# Side chains at the interface of a minibinder and a DUF6455 protein

The starting design is an 85-residue minibinder that lays its third and fourth helices against a DUF6455 domain-containing protein from Rhodobacterales.

Target sequence: MKDMAAEAEGLGNIFRHLWLLRAVSEAAGVDLDAAVKAGRLSGLDYARMVTSCRSAGCSKSCALWLSARRDDAPAVPEFCPSAGVFKRLMPGP

Starting design: SPELERLIRRTVRRKGLDELMSPENAILFRVFETMMGTAAEELRRKMGAAGSSEEEFQRALRGMVEQAVVEFAEFVRAMARRRAR

Predicted complex (target, then binder):
Amino acid sequence: MKDMAAEAEGLGNIFRHLWLLRAVSEAAGVDLDAAVKAGRLSGLDYARMVTSCRSAGCSKSCALWLSARRDDAPAVPEFCPSAGVFKRLMPGP
Amino acid sequence: SPELERLIRRTVRRKGLDELMSPENAILFRVFETMMGTAAEELRRKMGAAGSSEEEFQRALRGMVEQAVVEFAEFVRAMARRRAR
């Protein structure tokens, strides 16, 4: 049995992915809003990061990675579909 | 889609959540509108595959937008609380 209404309500899960994405950005030392204001990230690219997070189906792995962090140094999870974006936006050494 | 954007903005205004459209929320609101567009396309595809009518789709879309606007407001308010500390 397919629950079309539950899949339509998957929009509630968008905010889960927004929370996860912003938590990863904090772990990477990246301020996504500042990056957009500085022209280093477009608003459309920001939305695509959220969409990629949803479609990759990695929310459980991401939540576990975030909960296991010790916060010693900026890091990005290797499985993250936006890892390349974060690496480009991270401050240099 | 201009039609979806009008539906979203009308819903925001009707619920008294106009702060979502303020300049300080502009980045997140654009993200929200983009995600709603993607979700609306997905909803149309799934309902079409299930044999649903256009009228049924529009009804489901309006309900989806109603719920999503409330949840987005909660997200924005939670983000504002974190910044205010």

All structures and binding effects here are computed, with none measured.

Binder helix 3 runs past target Y46, A47 and V50, and its E42 forms a salt bridge with target R54. Helix 4 covers target F15, L18, W19 and R22, and its R82 pairs with target E26. Each design below is made from, and compared with, the current lead, initially the starting design.

## The two contact helices

Design 1. Binder V31 touches target Y46 and A47, while binder M35 touches I14 and V50. True or false: V31I with M35V makes a weaker binder.

Result: True, predicted binding weakens. No reliable pose emerges, and the effects of the two replacements cannot be separated.

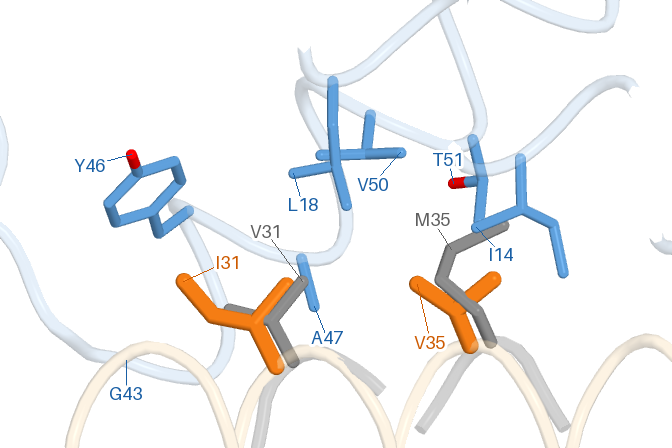
V31I and M35V near target I14, Y46, A47 and V50, with old side chains gray, new ones orange and target residues blue. Dashes in these pictures mark polar contacts in a single prediction; the text goes by what most predictions agree on, which may be fewer bonds.

Design 2. Binder E71 and F75 both meet target F15, and F75 also reaches L18, W19 and R22. With E71Y and F75R, would the binder hold on more firmly?

Result: No, less firmly in the prediction, with an uncertain pose. Arginine may be repelled by target R22, though the tyrosine could also contribute.

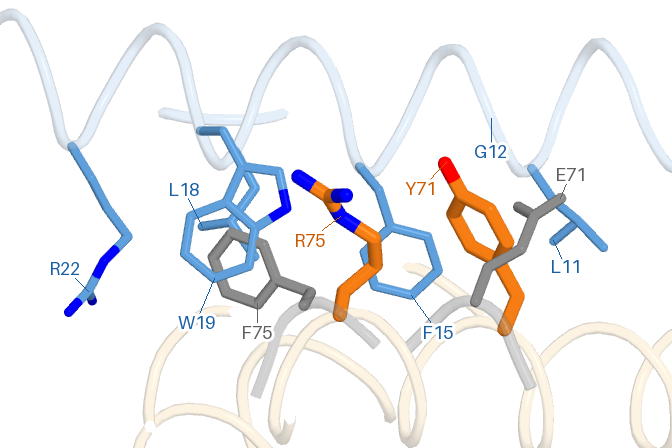
E71Y and F75R beside target F15, L18, W19 and R22.

Design 3. M35V and F75I shrink the side chains against target I14 and V50 and around W19, respectively. Does this variant gain or lose affinity?

Result: Neither; predicted affinity is about the same. V35 adds target F15, A47 and T51, while I75 drops R22. Target F15 trades binder E71 and F72 for M36, so gains and losses may cancel.

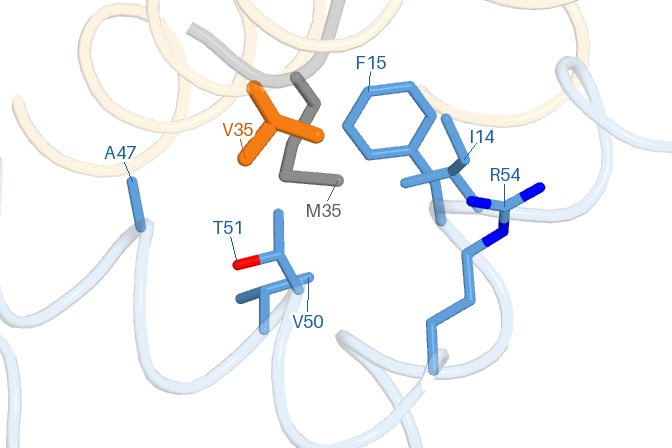
M35V among target I14, F15, A47, V50 and T51.

## Helix 4 against target F15, W19 and R22

Design 4. Binder F72 rests on target F15. True or false: F72L would cost some binding.

Result: True, binding is predicted to fall. The model cannot place the binder confidently, but losing contact between two aromatic rings is a plausible cause.

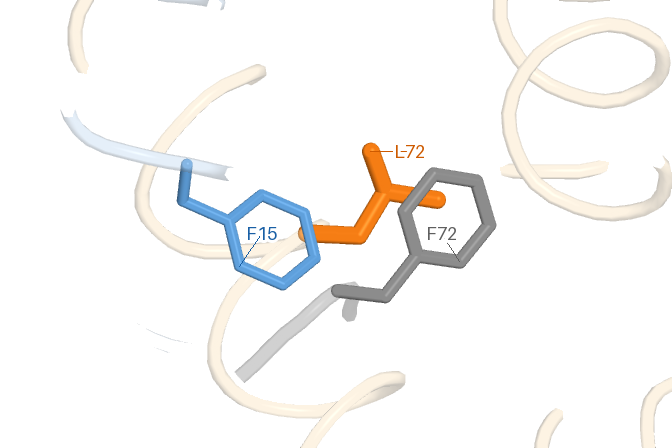
F72L next to target F15.

Design 5. Binder A78 lies against target W19. If we introduce A78F, does binding go down?

Result: Yes, computed binding drops, and no dependable pose appears. A phenyl ring may be too large for the space alanine occupies.

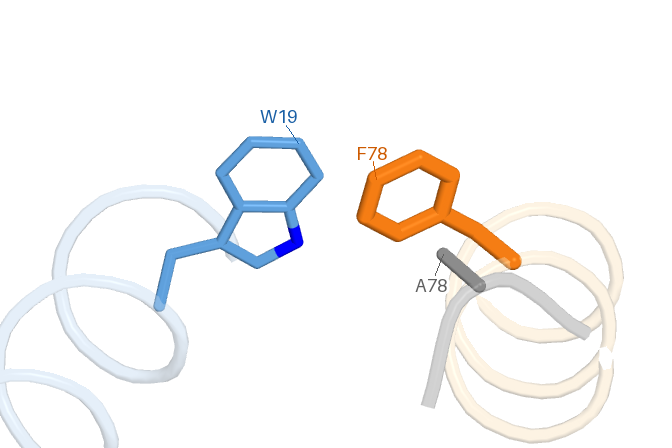
A78F next to target W19.

Design 6. Binder E42 pairs with target R54, and binder M79 leans on W19 and R22. True or false: E42D with M79K weakens binding.

Result: True, modelled binding is weaker, with the pose unresolved. Aspartate may reach R54 less well, lysine may repel R22, or both.

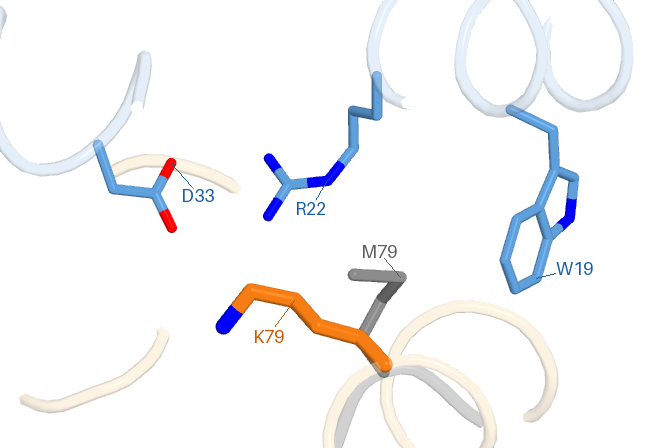
M79K near target W19, R22 and D33.

Design 7. M79E puts an acid in place of that same methionine beside target W19 and R22. Would the binder grip more firmly?

Result: Yes, the predicted grip is firmer. E79 keeps contact with W19 and forms a salt bridge with R22, which likely explains the gain. This design becomes the current lead.

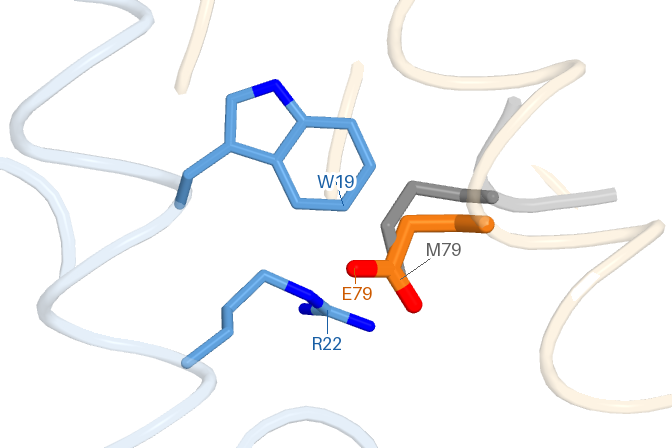
M79E beside target W19 and R22.

## Helix 3 along target Y46 and A47

Design 8. Binder M35 contacts target I14 and V50. Does the M35I variant gain or lose affinity?

Result: Neither; computed affinity hardly moves, and methionine stays. I35 keeps both contacts and adds target A47, suggesting that another nonpolar side chain can do the same job.

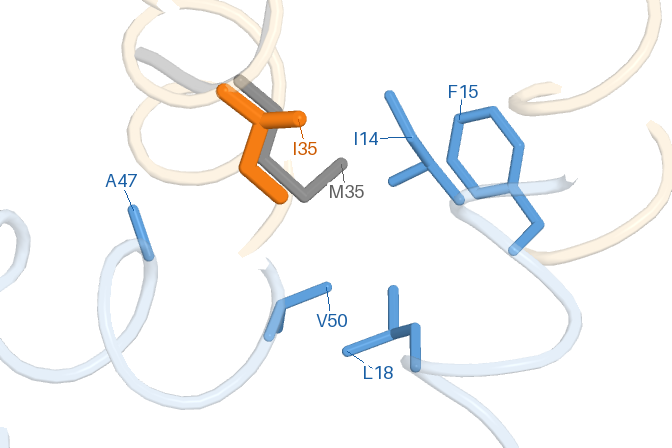
M35I among target I14, A47 and V50.

Design 9. Binder V31 sits against target Y46 and A47. True or false: V31Y would cost some binding.

Result: True, and the predicted loss is large. There is no trustworthy pose to inspect, but tyrosine probably overfills a site that accommodates valine.

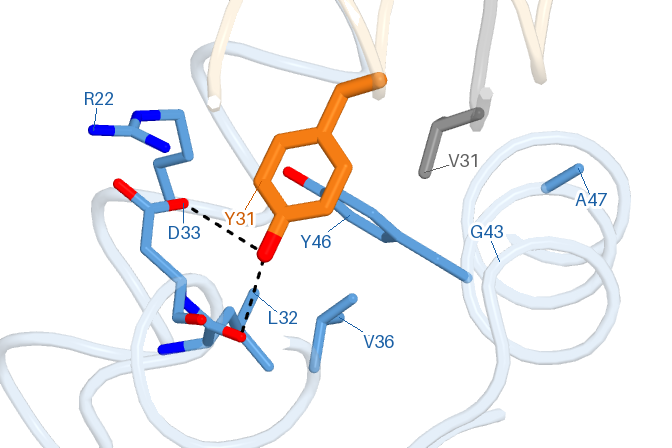
V31Y near target V36, G43, Y46 and A47.

Design 10. Binder A39 only grazes target L11, while binder V31 meets Y46 and A47. If we introduce V31I and A39F, does binding go down?

Result: Yes, it drops in the model. F39 reaches target L11, I14 and R54, and I31 exchanges A47 for G43. Every design enlarging V31 fares worse, which suggests crowding, although V31I is never tested alone.

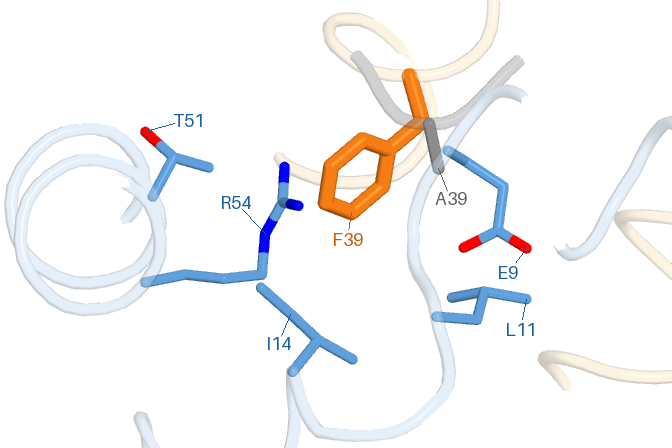
A39F near target L11, I14 and R54.

Design 11. Binder T38 has no consistent contact with the target. True or false: T38L makes a weaker binder.

Result: False, predicted binding strengthens. L38 nestles against target L44, A47 and R48, and nearby contacts shift. Leucine's longer, nonpolar side chain probably buries surface that threonine cannot. T38L joins M79E in the current lead.

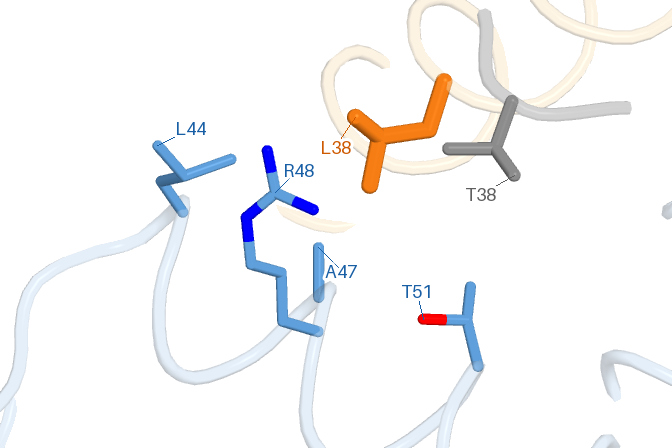
T38L among target L44, A47, R48 and T51.

## Helix 4 near target L11 and F15

Design 12. Binder E71 lies on target F15. With E71G, would the binder hold on more firmly?

Result: Yes, more firmly by prediction, and the replacement is carried forward. G71 scarcely reaches F15, so contacts do not explain the gain. Removing a charge from beside a nonpolar ring may help.

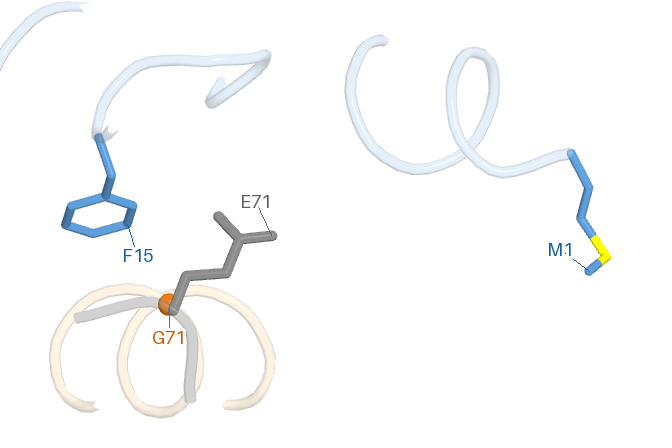
E71G with target M1 and F15.

Design 13. Binder G63 makes no lasting target contact. Does the G63A variant gain or lose affinity?

Result: Neither; expected affinity is essentially unchanged. Alanine finds no steady partner either, and the current lead keeps glycine.

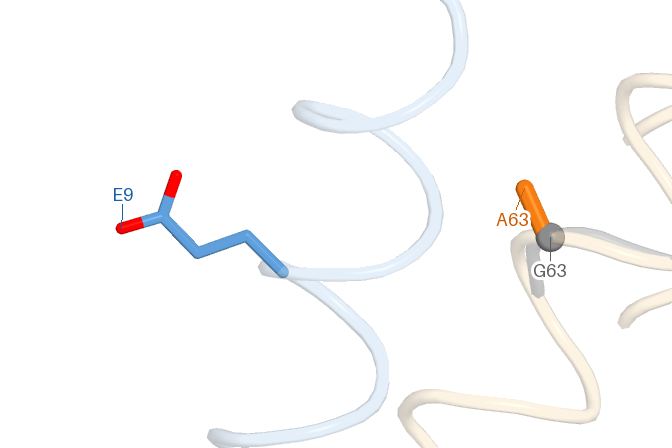
G63A with target E9.

Design 14. In the current lead, M64 touches target E9 and L11. True or false: M64D would cost some binding.

Result: True, modelled binding falls. D64 touches target G10 and L11 and hydrogen-bonds to the L11 backbone, while helix 3 gains contacts. The cost of partly burying a negative charge near target E9 may outweigh these additions.

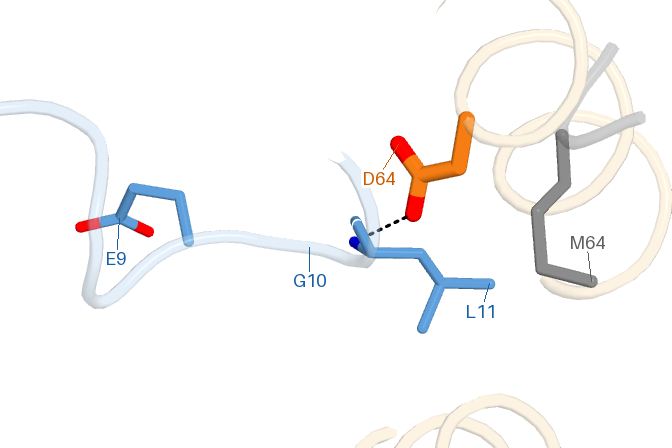
M64D beside target E9, G10 and L11.

## Around target L44, W19 and L11

Design 15. Binder T34 now contacts target L44 and A47, while binder A39 just brushes L11. If we introduce T34N and A39L, does binding go down?

Result: No, predicted binding goes up, and both enter the current lead. N34 meets target G43 and L44, while L39 only skims L11, I14 and R54. Binder M35 and L38 gain contacts as F75 and R82 lose some. Helix 3 may sit better, but neither replacement can take sole credit.

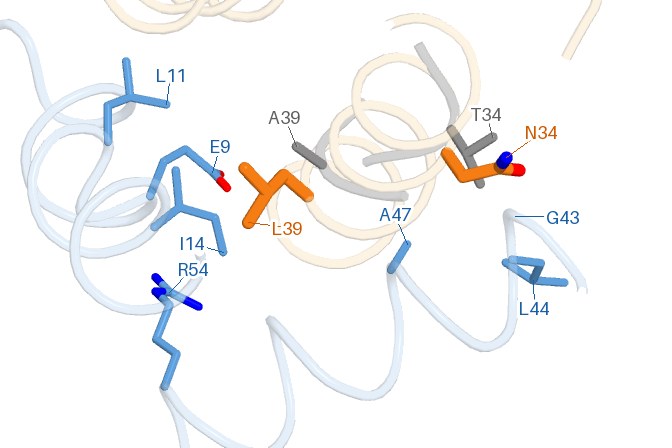
T34N and A39L near target L11, I14, G43, L44 and R54.

Design 16. Binder F75 covers target L18, W19 and R22, and binder E79 pairs with R22. True or false: F75T with E79V makes a weaker binder.

Result: True, it is predicted to be far weaker. T75 hardly reaches the target, and V79 touches W19 but cannot form the salt bridge. Lost packing and lost charge pairing may both contribute.

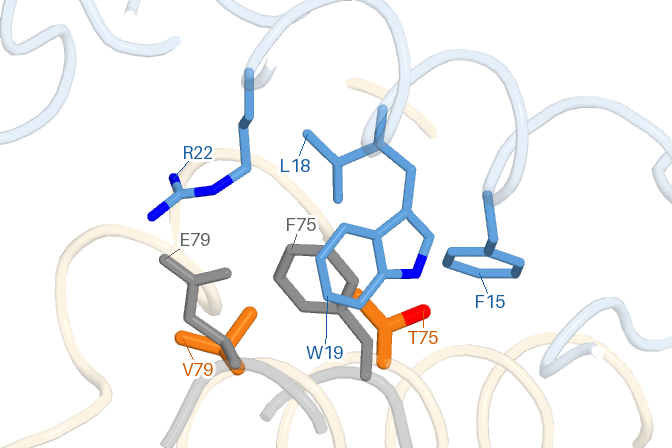
F75T and E79V beside target F15, L18, W19 and R22.

Design 17. Binder M64 rests on target L11. With M64W, would the binder grip more firmly?

Result: No, about as firmly in the model, so methionine stays. W64 only brushes target E7 and L11, suggesting that the larger ring adds little packing.

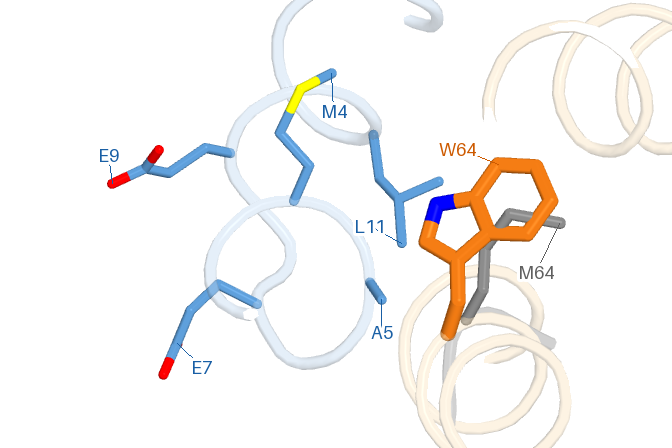
M64W near target E7, E9 and L11.

Design 18. Binder N34 touches target G43 and L44. Does the N34H variant gain or lose affinity?

Result: Neither; predicted affinity holds steady, and asparagine stays. H34 meets the same residues, so either polar side chain seems to fit.

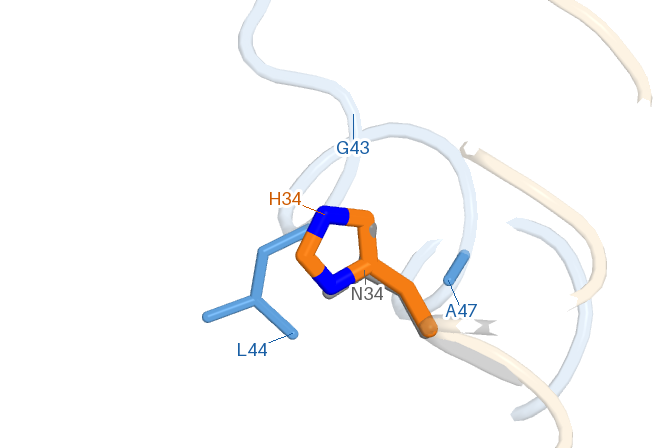
N34H beside target G43, L44 and A47.

## The whole interface

The best overall is design 15, which carries T34N, T38L, A39L, E71G and M79E. It is predicted to bind far better than the start, with a confidently modelled interface.

Final design: SPELERLIRRTVRRKGLDELMSPENAILFRVFENMMGLLAEELRRKMGAAGSSEEEFQRALRGMVEQAVVGFAEFVRAEARRRAR

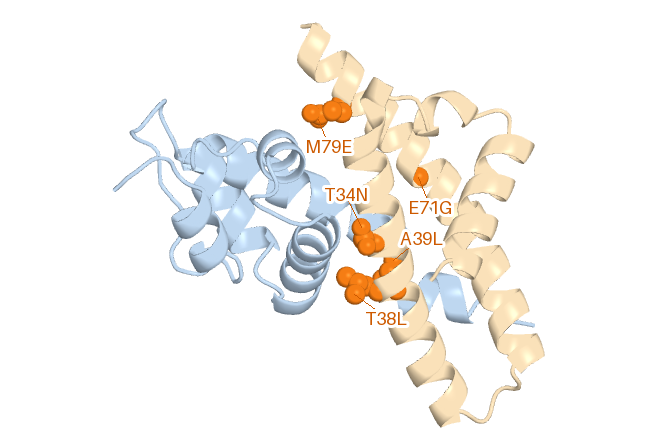
The final complex, with the target pale blue, the binder pale orange and side chains that differ from the start as orange spheres.

On binder helix 3, the predictions favor a compact valine at 31 against target Y46 and a leucine at 38 against L44, A47, R48 and T51. Binder position 35 accepts methionine or isoleucine. N34 and L39 are favored as a pair, with histidine an equal alternative at 34. Binder I27 and F32 supply further nonpolar contacts and E42 pairs with target R54, though none of these is tested alone.

On helix 4, the predictions favor aromatic F72 against target F15, small A78 against W19, and glutamate at 79 opposite R22, next to the salt bridge from binder R82 to target E26. Binder positions 64 and 75 appear to suit sizeable nonpolar side chains, and glycine outperforms glutamate at 71.

The predictions argue against bulky rings at binder positions 31 and 78, leucine at 72 and aspartate at 64. Less certainly, because the evidence comes from paired replacements, they also disfavor positive charges facing target R22 and giving up the packing at 75 along with the salt bridge at 79.